The target is ubiquitin-related modifier 1 from Fungi, and the binder is a minibinder of 71 residues.

Target sequence: MGSHMTGENGQLALLDITVEFTGGLEMLFSNQRKHKISLPSLDITGAPSNIAYLIKYLCQNLMKDERKELFVLDDSVRPGILVLINDADWELEGEEQYRIQQNDNILFVSTLHGG
Starting binder sequence: PNETPAQMEERERREDERLQRRAVLVVPVLIEKSKYDGVSLAEMRYRVMKFLFKFPAFMAARAERNARARQ

Folding the sequences together gives this model.
Amino acid sequence: MGSHMTGENGQLALLDITVEFTGGLEMLFSNQRKHKISLPSLDITGAPSNIAYLIKYLCQNLMKDERKELFVLDDSVRPGILVLINDADWELEGEEQYRIQQNDNILFVSTLHGG
Amino acid sequence: PNETPAQMEERERREDERLQRRAVLVVPVLIEKSKYDGVSLAEMRYRVMKFLFKFPAFMAARAERNARARQ
């Protein structure tokens, strides 16, 4: 029996999502695999928040390590990082352009070190 | 924009090979995630099969193998 979310937001729409890091990426994020995040539903330009915005948000608000290049290259995940959106490869969901939905689960996995 | 039938077949073959290489990377991650989540074996299979069914090349190849195996 799955949970059913019935509430409507009454202010700035916040997306309650889970972000996970594995393959060593968790070291950049407090050595913690799973993070519960309340992400703004709109980015700074007023467009719906997508994975591109989430990546910037994670670097600005969650990353506790200065080695940003182990996660991001030129505003996208570096080569060798896999992204799963609700257990689906993000290539099937639109990659950086996927519009994030309430209760989404986003997994980032570094595969270059033993994949 | 319109390509020849031969060019289309070659593009589709290359896309199939890329998608197969992608699955080699993604399926183990789905299995590890499923183990971390503690879901049932049935749910893990569902997650893997859902990924595989979304690739047109995987679905087409599976359909052809299934038709052959039923002989």

Both the complexes and the binding outcomes described here are computed from models of target and binder together; none of them has been measured.

The first step makes a single swap in the binder's first helix, R18→A. It is predicted to be tolerated, scoring about level with the parent, and the parent is kept. In the parent, R18 forms a salt bridge with the target's E91, a helix residue. A18 is too short and has no charge, so that contact disappears. The small effect may reflect the parent's R22, which also pairs with E91 and could cover for the loss.

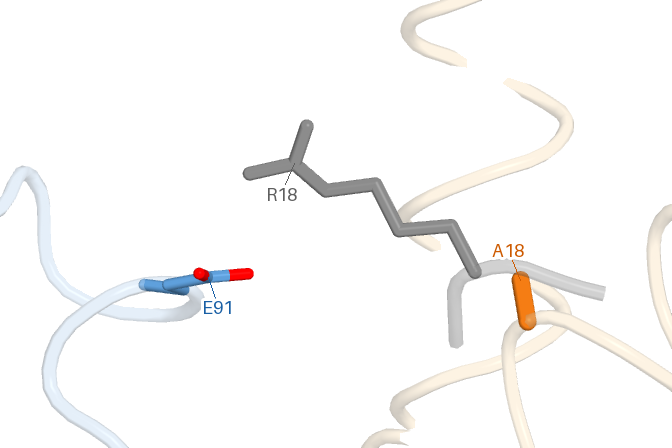
R18→A on the binder, with the old side chain in gray, the new one in orange and the target's E91 in blue. These views use one predicted model apiece and draw its polar contacts as dashes; the text goes by what most predictions agree on, which may be fewer bonds.

The next step pairs two swaps in helix 1, L30→F and K33→S. Together they are predicted to be strongly damaging, and the parent stays. L30 packs against the target's L84, on a strand, and D87, in a loop. K33 lies against E20 and L107 and forms salt bridges with E20 and D87. The variant has no reliably predicted pose, so its own contacts can't be read. S33 gives up a positive charge that faces two acids, a likely cost, but the share owed to F30 can't be separated.

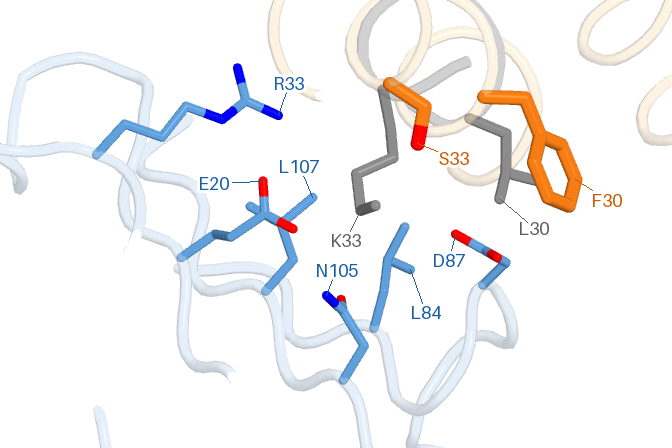
L30→F and K33→S laid onto the parent's pose, with the target's E20, R33, L84, D87, N105 and L107.

Now both swaps fall in helix 2: R47→Q and F55→Y. Predicted affinity decreases sharply, so the parent is unchanged. R47 forms a salt bridge with the target's D87, whereas Q47, which is neutral, only grazes it. Y55 still packs on L92 as F55 did. The binder's D37 gains a salt bridge with K34, yet that doesn't rescue the design. The lost charge pair at position 47 is a plausible cause, though the two swaps were made together.

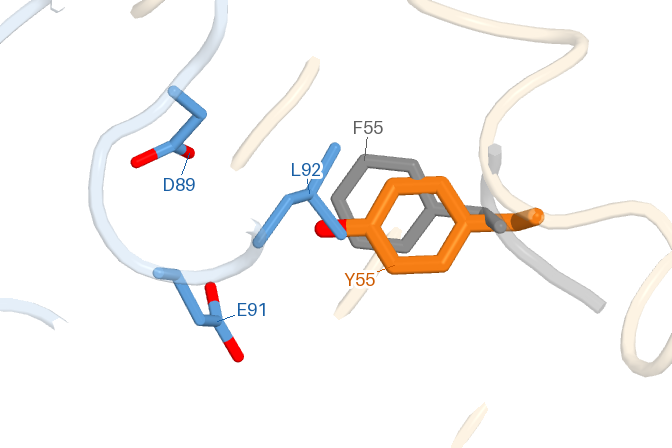
F55→Y on helix 2, with the target's D89, E91 and L92.

K33→L and R47→S come next, one swap on each helix. The pair is inferior by the score, and by a wide margin; the parent carries on. Both original side chains are positive and both form salt bridges with D87, K33 reaching E20 as well. Neither replacement carries a charge. The model can't place this variant with confidence, which would fit the removal of two attractions to the same acidic patch, but the step doesn't show which loss matters more.

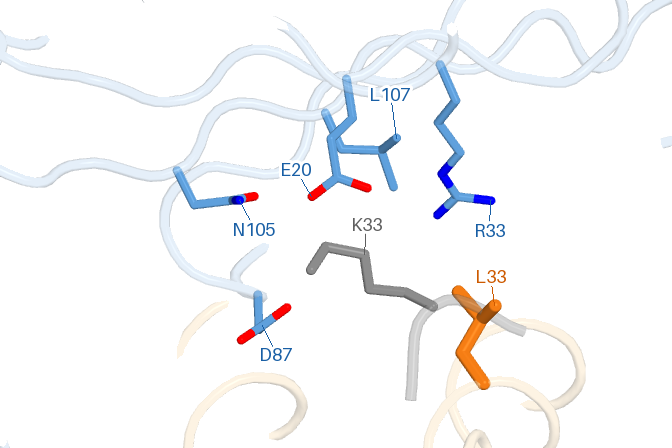
K33→L laid onto the parent's pose, with the target's E20, R33, D87, N105 and L107.

The following step changes one residue, R22→G, in helix 1. It is computed to be highly unfavorable, and the parent remains in place. R22 packs on the target's D89 and E91 and forms salt bridges with both. Glycine has no side chain, so nothing at position 22 can replace those contacts, and the predicted pose becomes unreliable. Since this swap was made alone, the drop belongs to it: in this parent, position 22 needs a side chain that can engage the target.

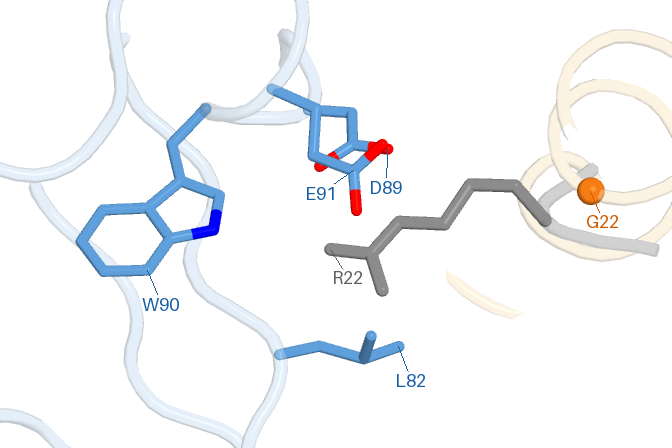
R22→G laid onto the parent's pose, with the target's L82, D89, W90 and E91.

Position 22 is tried again, this time as R22→K, together with L30→R. The combination is predicted to be severely damaging, so the parent is retained. K22 keeps the positive charge that R22 uses against D89 and E91. R30, by contrast, puts a charge where L30 had packed on L84, a nonpolar residue. That mismatch could well contribute, but no dependable pose is predicted, and the two effects can't be told apart.

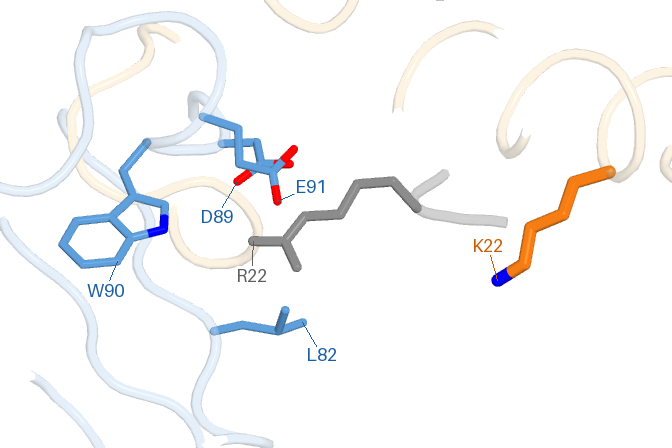
R22→K laid onto the parent's pose, with the target's L82, D89, W90 and E91.

Two more helix 1 positions change in the next step, V26→Y and Y36→K. Predicted affinity falls steeply, and the parent holds its place. V26 is a small nonpolar residue resting against the target's D89, and Y36 packs on R33, a loop residue. Y26 is much bulkier and may not fit the same space. K36 brings a positive charge up to a positive one. Either could unsettle the complex, whose predicted pose is no longer trustworthy; the step can't choose between them.

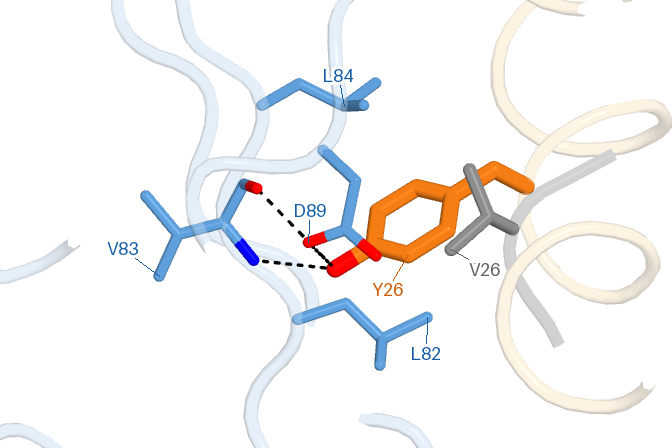
V26→Y on helix 1, with the target's L82, V83, L84 and D89.

Next come R22→N in helix 1 and K50→R in helix 2. This pair is predicted to be advantageous, a plain gain, and the design carrying both swaps becomes the new parent. N22 gives up the salt bridges to D89 and E91 and packs on the target's L82 instead. K50 had no lasting contact with the target, while the side chain of R50 hydrogen-bonds to the backbone of N86 and D87. The binder's L19 and L25 also pick up contacts, with E91 and T111. The new hydrogen bonds at position 50 may make up for the lost charge pairs, but the swaps arrived together and share the credit.

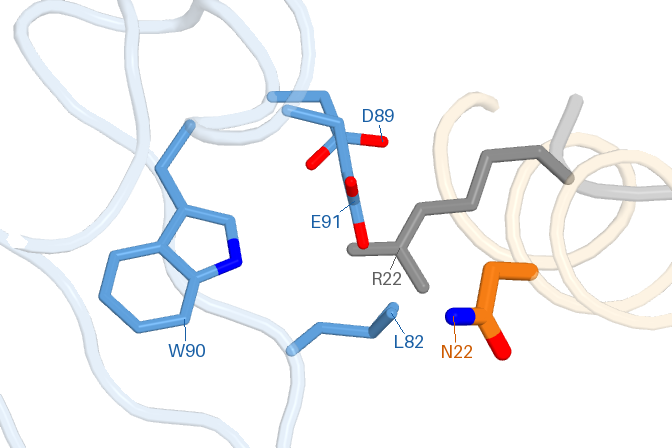
R22→N on helix 1, with the target's L82, D89, W90 and E91.

From this new parent, the next step makes Y36→R in helix 1 and A61→R in helix 2. The result is far inferior by the score, and neither swap is kept. In the parent, Y36 packs on the target's R33 and K34, both basic. R36 would set a third positive charge beside them, so repulsion is a reasonable inference. A61 has no steady contact with the target, which makes it a less obvious source of trouble, though not one the step can rule out. The predicted pose is too uncertain to show more.

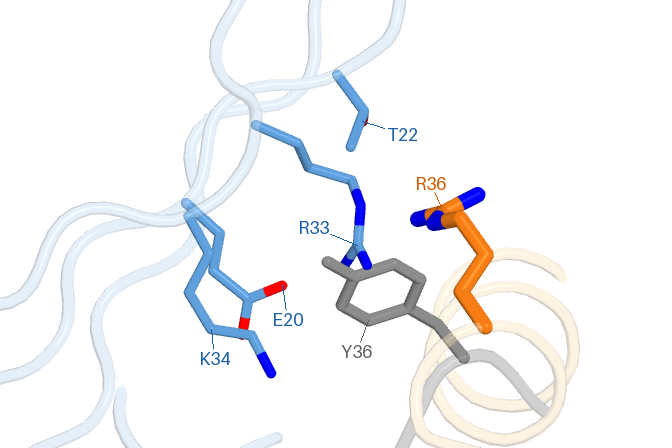
Y36→R on helix 1, with the target's E20, T22, R33 and K34.

N22→L and K54→E are introduced together, one on each helix. They are predicted to be damaging, though less drastically than many swaps so far, and the parent is kept. L22 packs on L82 just as N22 does, so that contact doesn't explain the drop. K54 lightly touches the target's L92 and E93, and E54 keeps only a slight contact with L92. Placing a negative charge near E93 is probably unhelpful, but the effect of L22 isn't isolated.

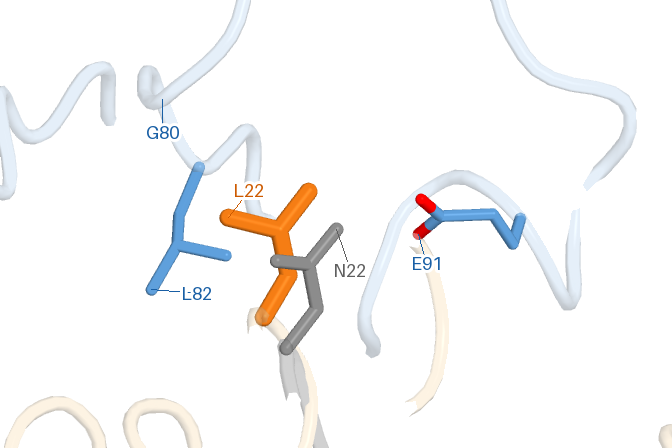
N22→L on helix 1, with the target's G80, L82 and E91.

A single swap in helix 2 follows, F51→I. It is predicted to be heavily damaging, and the parent goes forward unaltered. F51 packs on the target's L92, while I51 makes only faint contact with D89 and L92. Nearby support weakens as well, as N22 loses L82 and F58 loses L92. D37 does gain a salt bridge with K34, but this isn't enough to offset the change. Isoleucine is nonpolar too, so the likely lesson concerns size and aromatic shape: this position seems to need the broad face of a ring.

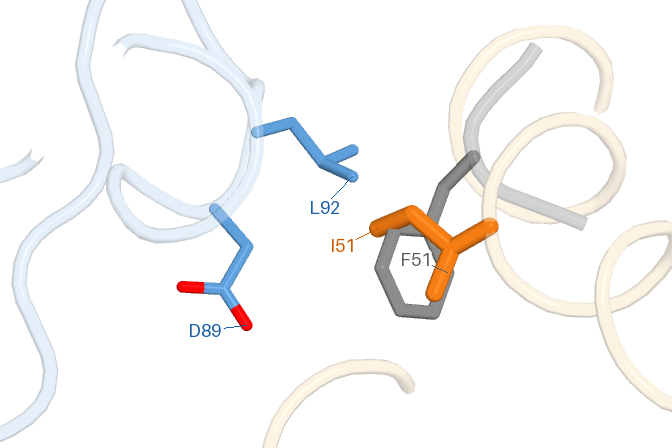
F51→I on helix 2, with the target's D89 and L92.

F55→Y now appears on its own. It is computed to be unfavorable, a plain decrease, and the parent stands. Both F55 and Y55 touch L92 only lightly. Elsewhere, V26 gains L84, F51 gains A88 and D37 gains a salt bridge with K34, while L25 loses T111 and K33 loses L107. Gains and losses are mixed, so the contact list doesn't settle the matter. One possible reason is the hydroxyl group, which makes the ring more polar beside a leucine.

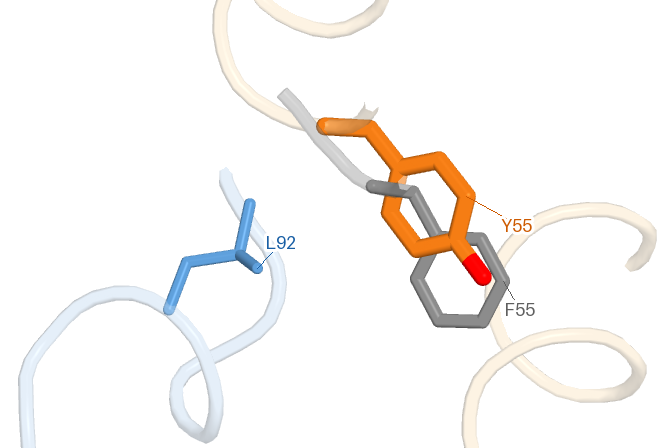
F55→Y on helix 2, with the target's L92.

Position 30 is then changed alone, L30→D. Predicted affinity drops dramatically, and the parent remains. L30 packs on the target's L84 and D87. D30 is polar and negative, which suits neither a nonpolar leucine nor another acid. Those two mismatches likely explain why no confident complex is predicted. With no partner swap, the penalty can be placed at this position.

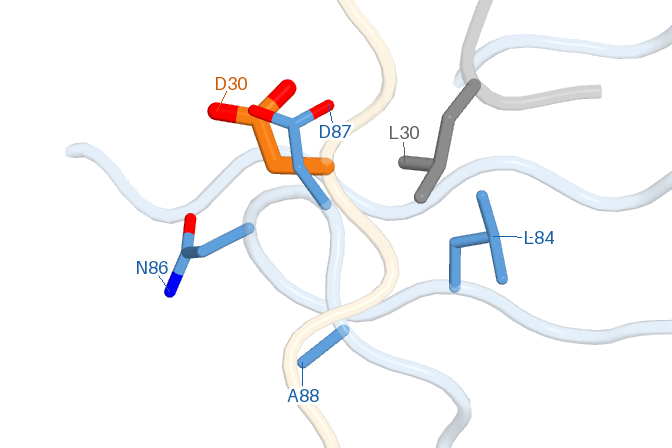
L30→D laid onto the parent's pose, with the target's L84, N86, D87 and A88.

Two basic residues of helix 1 give way in the next step, R18→F and K33→M. The pair is predicted to be very damaging, leaving the parent as it was. R18 had a salt bridge with E91, and K33 had salt bridges with E20 and D87 plus packing on L107. Both replacements are nonpolar and uncharged. M33 might still suit L107, but it can't pair with the acids. Losing positive charge is the probable problem, with the larger share uncertain because both swaps remove some.

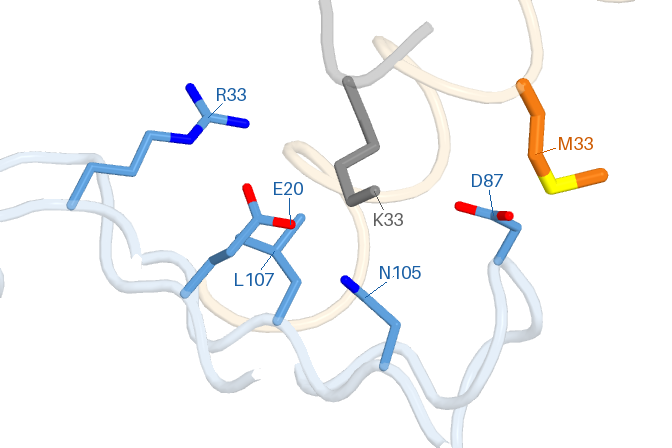
K33→M laid onto the parent's pose, with the target's E20, R33, D87, N105 and L107.

The same region is altered again with L30→Y and K33→R. This version scores far below the parent, which is retained. R33 preserves the positive charge opposite E20 and D87, so charge loss at position 33 can't be the reason here. Y30 is larger and more polar than the leucine that packs on L84, and a poor fit there is one possibility. The bulkier R33 could be another, and no secure pose is available to decide.

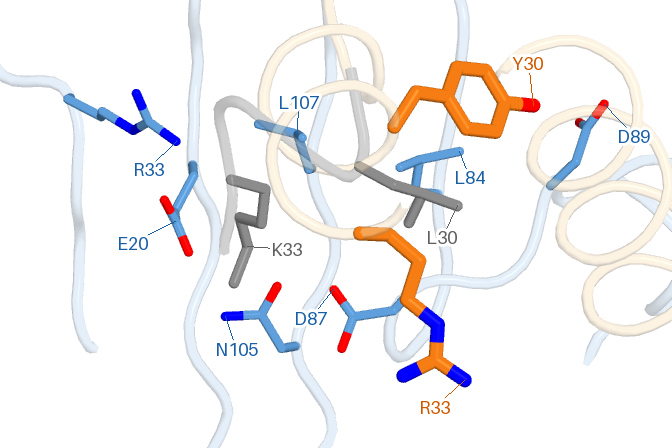
L30→Y and K33→R laid onto the parent's pose, with the target's E20, R33, L84, D87, D89, N105 and L107.

Helix 2 is the site of the next two swaps, R47→Q and F51→Y. Together they are predicted to be strongly unfavorable, and the parent is not replaced. Y51 packs on A88 and D89 as well as L92, more of the target than F51 reaches. Q47, however, loses the salt bridge with D87 and merely brushes against it. The extra packing evidently doesn't compensate, and the missing charge pair is a fair suspect, though Y51 can't be cleared.

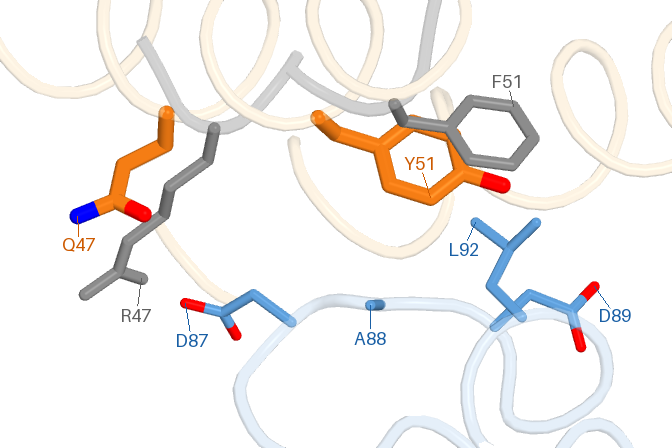
R47→Q and F51→Y on helix 2, with the target's D87, A88, D89 and L92.

The next step makes one swap in helix 2, P56→A. It is predicted to be advantageous, clearly so, and the variant becomes the parent. Neither P56 nor A56 makes steady contact with the target, so any benefit must be indirect. Proline interrupts the regular hydrogen bonding of a helix and alanine doesn't, which suggests a better-formed helix 2. Around it, K54 gains a salt bridge with E93, D37 gains one with K34, and V26 packs on L84. The last two also appeared with the unfavorable F55→Y, so they aren't a sufficient explanation.

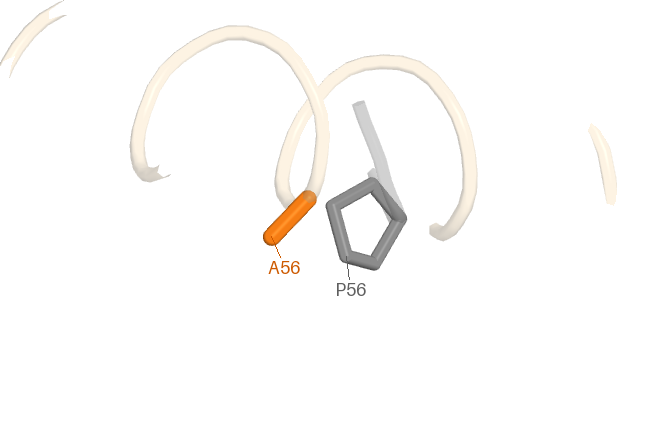
P56→A on helix 2, where no target residue is close enough to be drawn.

On this parent, L30→H and Y36→D are made together in helix 1. The outcome is predicted to be greatly damaging, and the parent is kept. L30 packs on L84 and D87, and Y36 on R33 and K34. H30 is more polar than leucine and a weaker match for L84. D36 carries a charge opposite to that of its basic neighbors, yet it lacks the ring that packed on them. The predicted pose isn't reliable enough to divide the blame.

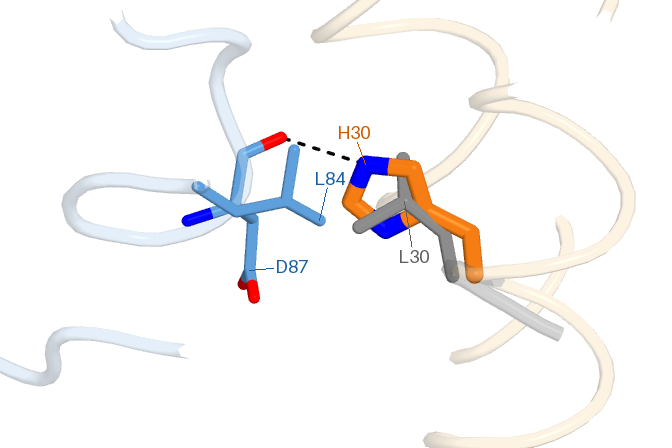
L30→H on helix 1, with the target's L84 and D87.

The last step combines Q20→H and P28→L, both in helix 1. The result is superior by the score, a plain improvement, and both swaps are carried forward. None of the four side chains, old or new, has a steady contact with the target. The one listed gain is elsewhere, a hydrogen bond from R50's side chain to the backbone of N86. Removing a proline from within a helix may again help the binder hold its shape, but H20 came along with it and could have contributed.

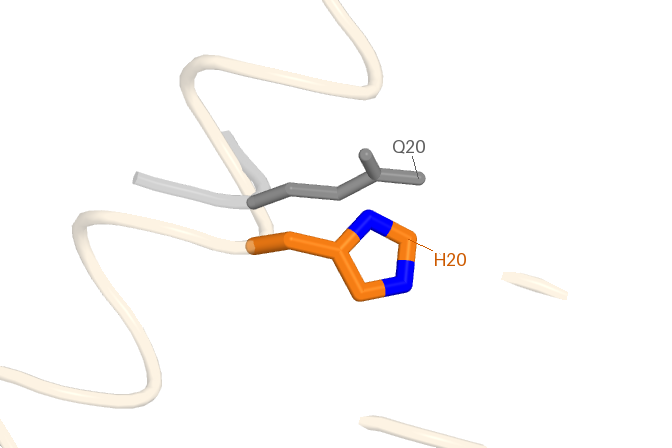
Q20→H on helix 1, where no target residue is close enough to be drawn.

This final parent is the best design overall, predicted to be far better than the starting one. It carries Q20→H, R22→N, P28→L, K50→R and P56→A.

Final binder sequence: PNETPAQMEERERREDERLHRNAVLVVLVLIEKSKYDGVSLAEMRYRVMRFLFKFAAFMAARAERNARARQ

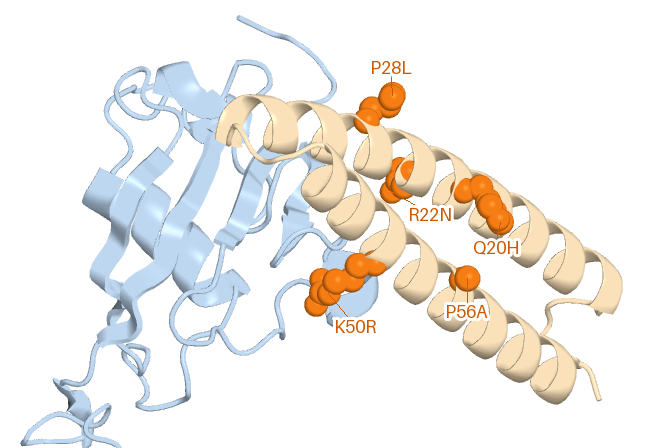
The whole final complex, with the target in pale blue, the binder in pale orange and the side chains that differ from the start shown as orange spheres.

Taken together, the predictions favor a binder that matches two features of this target: an acidic surface and a few nonpolar patches. In the final model, R18 pairs with E91, K33 and R47 with D87, and K54 with E93. These contacts aren't equal, since losing R18 alone costs almost nothing. Every swap at K33 or R47 fares far worse, but always alongside another swap, so the case for keeping them is strong without being isolated. Even K33→R fails in company, so charge alone may not be enough at position 33.

Position 30 favors leucine against L84 and D87. Aspartate fails there alone, and phenylalanine, tyrosine, arginine and histidine all fail in combinations. Positions 51 and 55 favor phenylalanine near L92: F51→I and F55→Y each lower the prediction by themselves. Y36 sits best as an aromatic residue against R33 and K34, and lysine, arginine and aspartate there all appear in failed pairs.

Position 22 should not be left empty, as glycine shows. Asparagine works alongside R50, whose side chain reaches the backbone of N86, and in the final model N22 hydrogen-bonds to E91.

Finally, residues that never touch the target still matter. Replacing P56 within its helix helps on its own, and replacing P28 helps in company with H20. The predictions therefore favor avoiding prolines inside the binding helices, negative charge facing the acidic patch, and polar or oversized side chains where leucine packs.